Tuning a nanobody against a Chloracidobacterium signalling protein

Target sequence: MTSDFDFISGDATVRQALELMNQTRVHCLIVLPRDEYDAHGIITDRDIVYKVIATGGNLDKAHVHQVMTKPMFFVEPLHDIRAIARLLRAHKLTRAPVVEVGKIIGIVSITDIIRHFR

Starting nanobody: QVQLQESGGGLVQPGGSLRLSCAASGFTFSKSVMNWVRQAPGEGREWVSSILGSGKYTYYADSVKGRFTIARDNVKNTLYLLMDSLKSDDTAVYYCARGNPYRLRRPEFFESWGQGTQVTVSS

A model of the two together, with the target as the first chain:
Amino acid sequence: MTSDFDFISGDATVRQALELMNQTRVHCLIVLPRDEYDAHGIITDRDIVYKVIATGGNLDKAHVHQVMTKPMFFVEPLHDIRAIARLLRAHKLTRAPVVEVGKIIGIVSITDIIRHFR
Amino acid sequence: QVQLQESGGGLVQPGGSLRLSCAASGFTFSKSVMNWVRQAPGEGREWVSSILGSGKYTYYADSVKGRFTIARDNVKNTLYLLMDSLKSDDTAVYYCARGNPYRLRRPEFFESWGQGTQVTVSS
């Protein structure tokens, strides 16, 4: 599990998201709720490539909230690395936020699983 | 004109507690992301915590999780930081800052800053 993630507003452009990912060297951004009744979202480098770049979209006109997944899928802190692997497989994800008691504490990825599995 | 005024710093023993306040004016406080940032002597600015406009969503650096609590009072336009279980590495100048509307936890992008209040944790 890592803390290598960042946050972005849903009102930001996809270009701003791409620039933030490059500046901070992260693969995903957690999208901030717009108000107290909203949920967190997530946008990944894969989302940008598949949903905007591949379709000929304009990164300066597309906004994060149009591309993100909301509510974001997340896992709780688990002691069993195989359980984490099964959850990622079931949801066809390479990574997911880890949330404990409503707080985002990190990202778990297939790279983390490989590095730590024994 | 945007003004941010921190208070509540001081000298405290390890394990002790402090409550910092930041009085805000000159902008719509309730619609702004607000932040605490700290700077130890000879070091860069370190993001500590953020709170969204409504007060419902809060975010913390790993170094302070479980020990610090950020809060806001949108009636009094005041930001708070309750610091518990203080350690010597918490010694720093603590700044109140208005956040960038698009980015969180990146002090280089924060828009307005207070003058800071000194917190010193020593036995």
């Amino acid at each position: 599990m890592t803390s290598d993630f960042d946050f972005i507003s849903g009102d930001a452009t996809v270009r701003q998201a791409l620039e933030l990912m490059n500046q901070t060297r992260v693969h995903c951004l957690i999208v901030l709720p717009r108000d107290e009744y909203d949920a967190h979202g997530i946008i990944t480098d894969r989302d940008i490539v598949y949903k905007v770049i591949a379709t000929g979209g304009n990164l300066d006109k597309a906004h994060v909230h149009q591309v993100m997944t909301k509510p974001m899928f997340f896992v709780e802190p688990l002691h069993d690395i195989r359980a984490i692997a099964r959850l990622l497989r079931a949801h066809k994800l390479t990574r997911a936020p880890v949330v404990e008691v409503g707080k985002i504490i990190g990202i778990v990825s297939i790279t983390d699983i490989i590095r730590h599995f024994r | 004109q945007v003004q941010l005024q921190e208070s509540g710093g001081g000298l405290v023993q390890p394990g002790g507690s402090l409550r910092l306040s930041c009085a805000a004016s000159g902008f719509t406080f309730s619609k702004s992301v607000m932040n605490w940032v700290r700077q130890a002597p000879g070091e860069g600015r370190e993001w500590v915590s953020s709170i969204l406009g409504s007060g419902k969503y809060t975010y913390y650096a790993d170094s302070v999780k479980g020990r610090f609590t950020i809060a806001r009072d949108n009636v009094k336009n005041t930001l708070y930081l309750l610091m518990d279980s203080l350690k010597s590495d918490d010694t720093a100048v603590y700044y109140c800052a208005r956040g960038n509307p698009y980015r969180l936890r990146r002090p280089e992008f924060f828009e307005s800053w207070g003058q800071g209040t000194q917190v010193t944790v020593s036995s």

The target is a putative signal-transduction protein from Chloracidobacterium with cAMP-binding and CBS domains, and this sequence may cover just one domain. Numbering runs sequentially along each chain, without an antibody scheme.

The nanobody's CDR2 meets a target loop spanning L32 to H40, which carries the acidic E36 and D38, and also reaches strand residues F7 and K103. CDR3 lies along target F5 to A12 and against a helix bearing L20, Q23 and T24.

Every structure and binding verdict here comes from computation rather than experiment. Each candidate is built on the baseline, the best design so far, and compared with it. Its changes carry forward only if it becomes the new baseline.

Q: What does R103→V in CDR3 do?

A: The candidate is predicted to bind better and becomes the baseline. Arginine lies against target L20 and hydrogen-bonds to Q23, whereas valine keeps only the L20 contact. A compact nonpolar side chain may suit that leucine well enough to outweigh the lost bond.

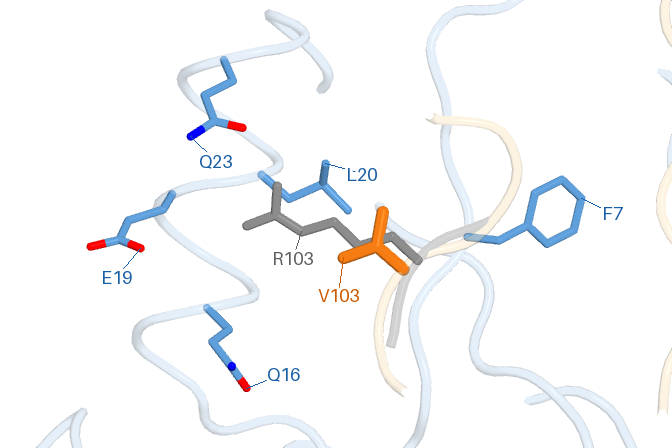
R103→V near L20 and Q23, with the old side chain gray, the new one orange and target residues blue. Here and below, any dashes link polar atoms that lie close in one sampled model; the text follows the consensus of the predictions, so the two can differ.

Q: How do K56→R and Y57→H fare in CDR2?

A: The modelled interaction gets weaker. Arginine preserves lysine's contacts with target E36. Histidine still meets target P33 but gives up tyrosine's packing against E36 and H40 and its hydrogen bond to the D38 backbone. Binder S54 also loses E36. The smaller ring looks the likelier cause, though neither change is tested alone.

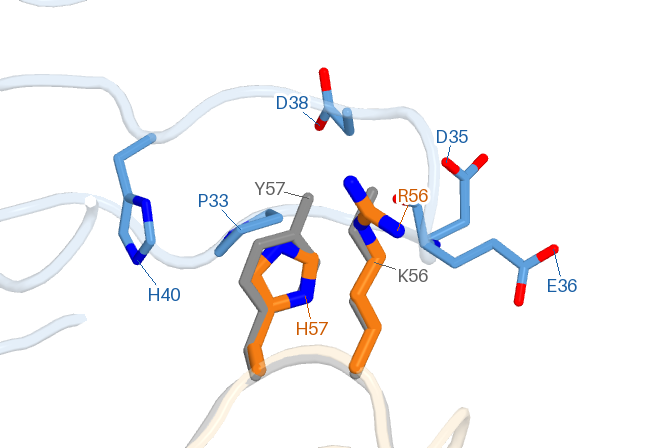
Y57→H and K56→R beside target P33, E36, D38 and H40.

Q: What about S54→K and Y57→K in CDR2, with Y102→S in CDR3?

A: This candidate is predicted to bind far worse, and no reliable bound arrangement emerges. In the baseline, binder S54 and Y57 flank target E36, while binder Y102 covers target D11 and A12. Removing both aromatic rings plausibly loosens both loops at once.

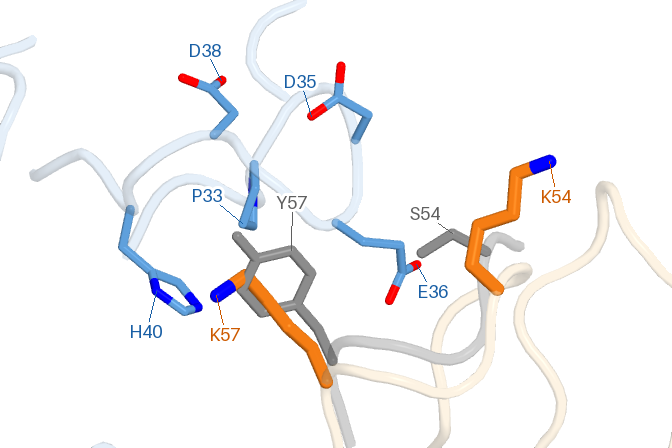
Y57→K and S54→K near target P33, E36 and H40.

Q: What happens with K56→N in CDR2, plus Y102→S and R105→N in CDR3?

A: The modelled interaction becomes much weaker, leaving the nanobody's placement uncertain. Binder K56 normally reaches target E36, and binder R105 forms a salt bridge with target D6. Shorter, neutral side chains may serve this acidic surface poorly, although the lost ring at 102 could contribute.

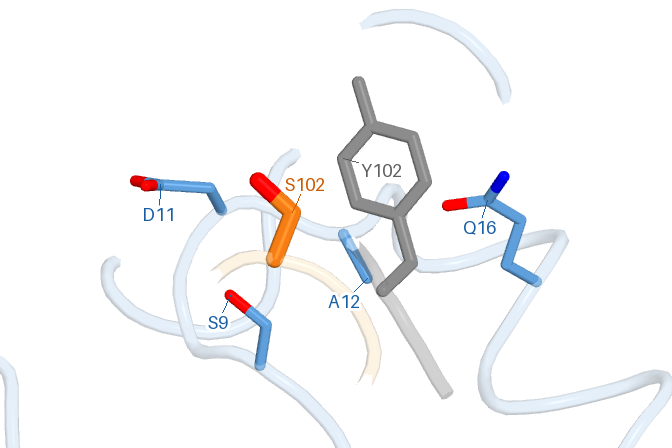
Y102→S beside target S9, D11, A12 and Q16.

Q: And K56→S and Y57→N in CDR2, with R105→F in CDR3?

A: Predicted binding is far worse, with no dependable complex to inspect. Phenylalanine could in principle lie against target F7 as arginine does, but it cannot pair with the charge on D6. The CDR2 changes also shorten the side chains facing target E36, so the blame cannot be divided.

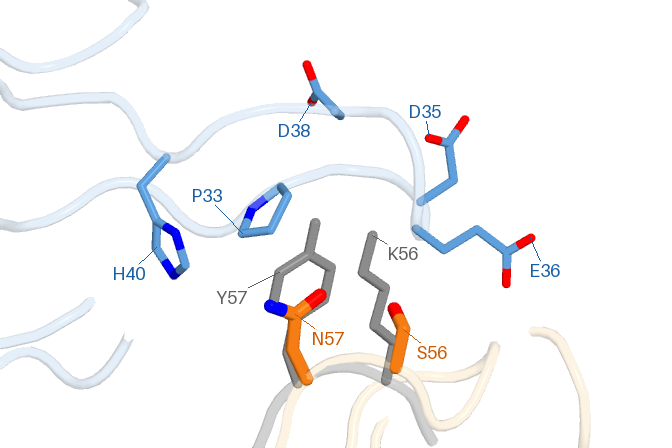
Y57→N and K56→S near target P33, E36, D38 and H40.

Q: What if the changes stay within CDR2, as K56→N and Y57→S?

A: The nanobody is predicted to bind far worse and cannot be placed with confidence. Small polar residues probably fail to cover target P33, E36 and H40 as lysine and tyrosine do together. An untouched CDR3 does not compensate.

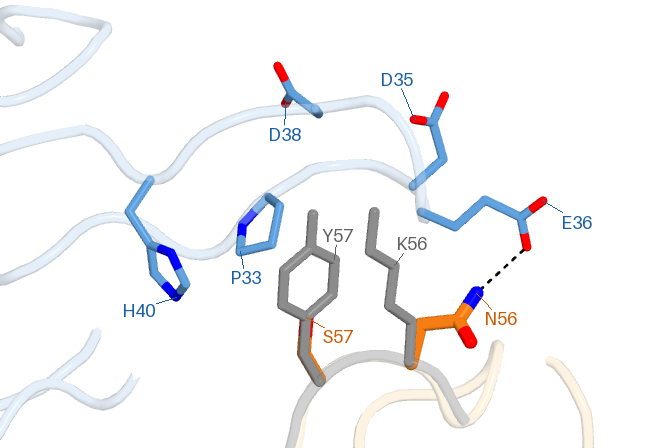
Y57→S and K56→N alongside target P33, E36 and H40.

Q: How does Y102→L in CDR3 do on its own?

A: The modelled interaction weakens. The main-chain hydrogen bond with target S9 survives, as does packing against A12, but contact with D11 disappears. In this setting, leucine seems to lack the ring's reach.

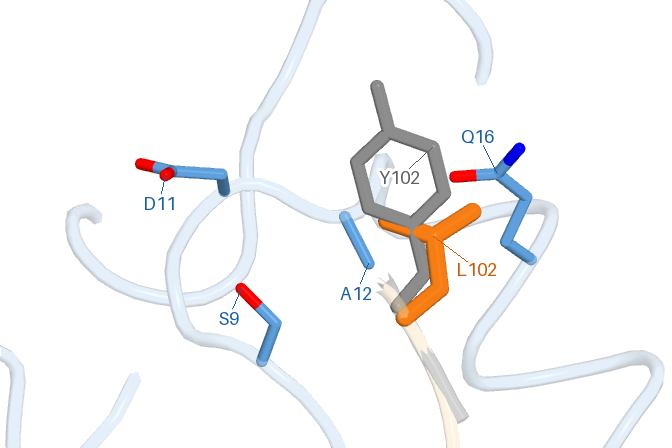
Y102→L next to target S9, D11 and A12.

Q: What about R105→N alone, also in CDR3?

A: It is predicted to bind far worse, and the complex becomes poorly defined. The original arginine pairs with target D6, rests against F7 and hydrogen-bonds to the F5 backbone. Asparagine probably lacks both the length and the charge for that job. This change could by itself account for the earlier loss in the candidate containing it.

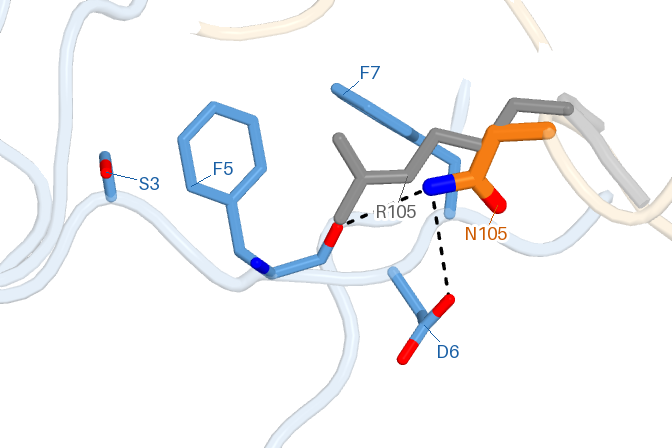
R105→N near target F5, D6 and F7.

Q: What does reversing a CDR2 charge with K56→E do?

A: The modelled interaction gets weaker. Glutamate still touches target E36 but loses lysine's hydrogen bond to its backbone, and binder Y57 loses contact with E36 too. Repulsion from the acidic loop is a reasonable explanation.

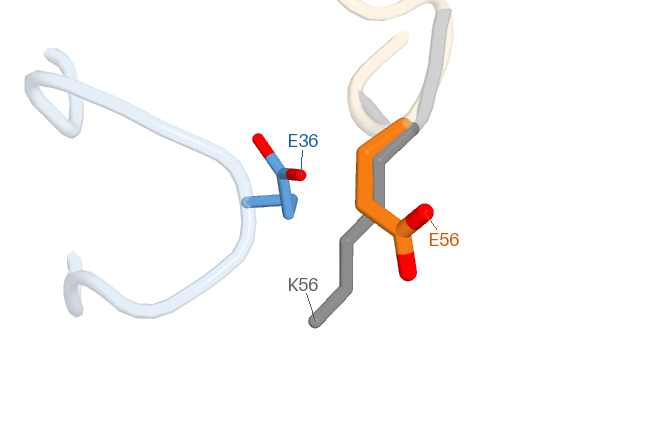
K56→E beside target E36.

Q: How do Y57→F in CDR2 and P107→I in CDR3 fare?

A: The pair is predicted to bind better, and both join the baseline. Phenylalanine retains the packing against target P33, E36 and H40 without the hydrogen bond to D38, suggesting that the ring matters more than the hydroxyl. Neither residue at binder position 107 makes a lasting target contact, but an effect on loop shape is possible, so the credit stays with the pair.

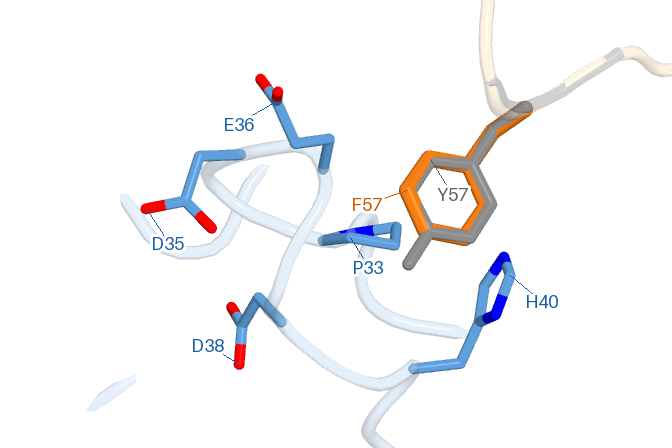
Y57→F among target P33, E36, D38 and H40.

Q: What follows from L52→H and F57→L in CDR2, with P101→A in CDR3?

A: The modelled interaction is much weaker, with no trustworthy binding geometry. Beforehand, binder L52 lies against target L32, and binder P101 only grazes target S9. Losing the ring at 57 fits the earlier pattern, though a more polar residue at 52 or a looser backbone at 101 could also matter.

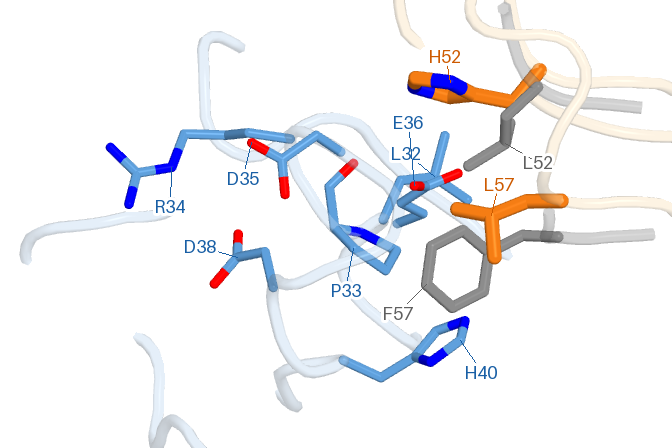
F57→L and L52→H near target L32, P33, E36 and H40.

Q: What do P101→R, Y102→L and F109→K do together in CDR3?

A: The modelled interaction gets stronger, making this the baseline. Arginine at 101 gains a salt bridge to target D11. Leucine keeps the main-chain bond to target S9 and this time touches D11 as well as A12. Lysine at 109 gives up phenylalanine's faint contact with target Q23.

Elsewhere, binder R106 takes over from V103 against target L20, and binder L52 loses target L32. Since Y102→L alone was unfavorable in an earlier baseline, the new charge pair is a plausible source of the gain, though it is not isolated.

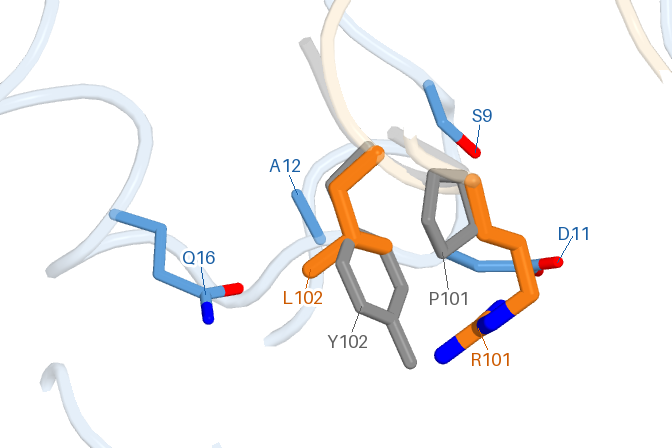
Y102→L and P101→R beside target S9, D11 and A12.

Q: What about K56→S and Y59→H in CDR2?

A: This pair is predicted to bind far worse and yields no convincing complex. Binder Y59 normally nestles against target F7, L32 and H40 and hydrogen-bonds to H40. Histidine may fill that space poorly, while serine is probably too short for lysine's bond to the target E36 backbone.

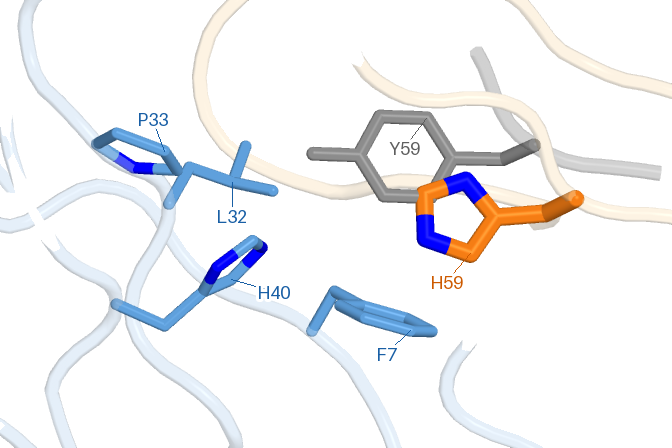
Y59→H among target F7, L32, P33 and H40.

Q: How does V33→I in CDR1 combine with R101→D and I107→P in CDR3?

A: Predicted binding is worse. Aspartate forfeits the salt bridge to target D11 and merely brushes S9, and binder L102 also loses D11. Isoleucine at 33 just reaches target L32, while the restored proline makes no persistent contact. Placing an acid near target D11 seems the likeliest problem.

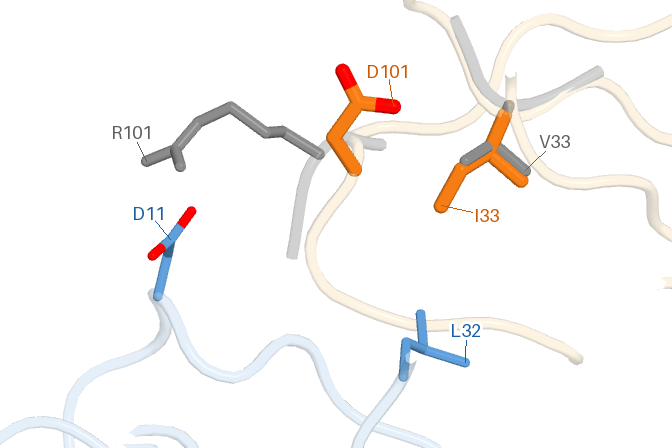
R101→D and V33→I with target D11 and L32.

Q: What happens with L102→I and E108→I in CDR3?

A: The modelled interaction weakens sharply, and the nanobody's position is unresolved. Isoleucine cannot reproduce the glutamate side chain's hydrogen bonding to target Q23. At 102, branching next to the backbone might disturb the main-chain bond with target S9. Either or both could be responsible.

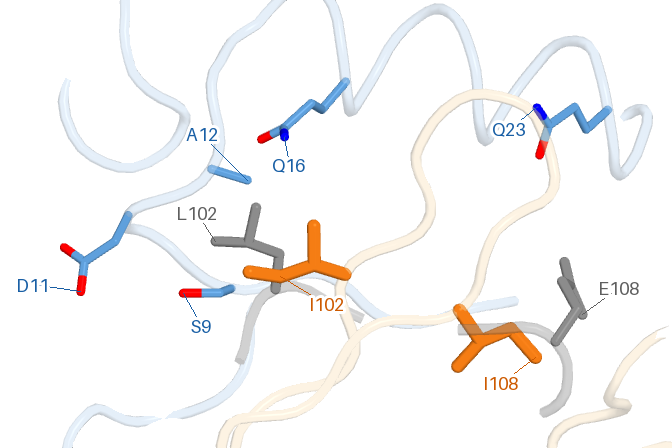
L102→I and E108→I near target S9, D11, A12 and Q23.

Q: What about T58→V in CDR2, with L102→Y in CDR3?

A: The candidate is predicted to bind worse. Tyrosine keeps leucine's contacts and adds target Q16. Valine resembles threonine in shape but has no hydroxyl, and position 58 loses its side-chain and backbone hydrogen bonds to target K103. That loss is the more likely cause.

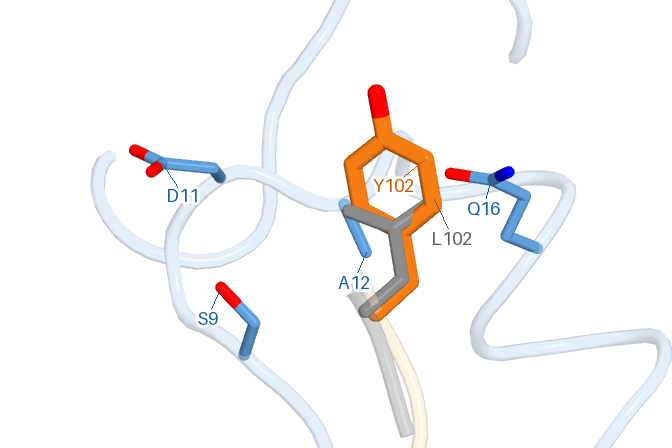
L102→Y beside target S9, D11, A12 and Q16.

Q: How do T58→N and Y59→F in CDR2 fare with R105→K in CDR3?

A: The modelled interaction gets far weaker, and no bound arrangement is credible. Phenylalanine lacks a hydroxyl for target H40, and asparagine alters the group facing target K103. Lysine keeps a positive charge but probably cannot span target D6 and the T2 and F5 backbones as arginine does. Their separate effects remain unknown.

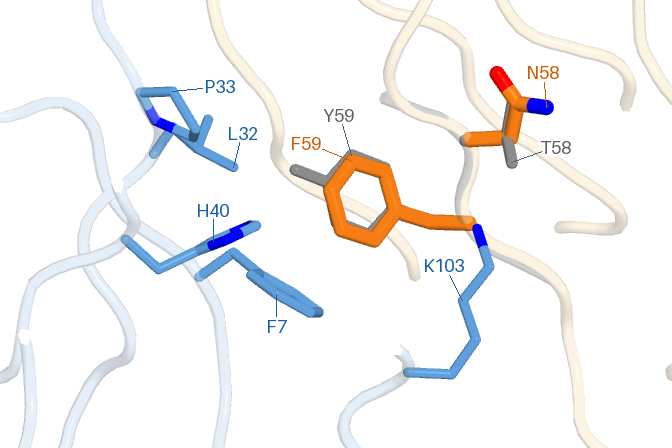
Y59→F and T58→N, laid onto the baseline's pose, near target F7, L32, H40 and K103.

The best design overall carries Y57→F, P101→R, Y102→L, R103→V, P107→I and F109→K. It is predicted to bind far better than the starting nanobody, with a confidently modelled interface.

Final nanobody: QVQLQESGGGLVQPGGSLRLSCAASGFTFSKSVMNWVRQAPGEGREWVSSILGSGKFTYYADSVKGRFTIARDNVKNTLYLLMDSLKSDDTAVYYCARGNRLVLRRIEKFESWGQGTQVTVSS

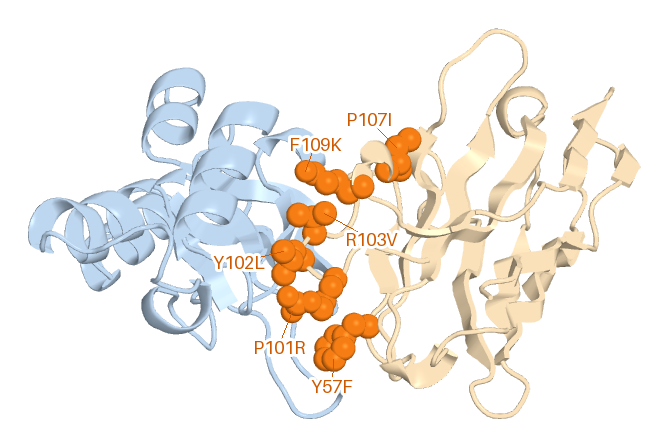
The whole final complex, with the target pale blue, the binder pale orange and side chains that differ from the start as orange spheres.

In CDR2, the predictions favor lysine at 56 for the target's E36 backbone and a six-membered aromatic ring at 57 against target P33, E36 and H40. They also favor keeping threonine at 58 for target K103 and tyrosine at 59 for target F7, L32 and H40. The evidence for positions 57 to 59 comes only from combined changes.

In CDR3, they most clearly favor arginine at 105, facing target D6 and F7. The best design adds arginine at 101 for target D11, with leucine at 102 holding the main-chain bond to target S9, although tyrosine does better there in an earlier baseline. Valine is preferred to arginine at 103. Binder L104, R106 and E108 supply nonpolar packing, a further salt bridge and a hydrogen bond respectively, but none is tested alone.

The predictions argue against acidic residues facing target E36 or D11, against small polar replacements for the contacting rings, and against shortening binder R105. Overall, they favor long, positively charged side chains reaching the target's acidic patches, with aromatic and nonpolar packing in between.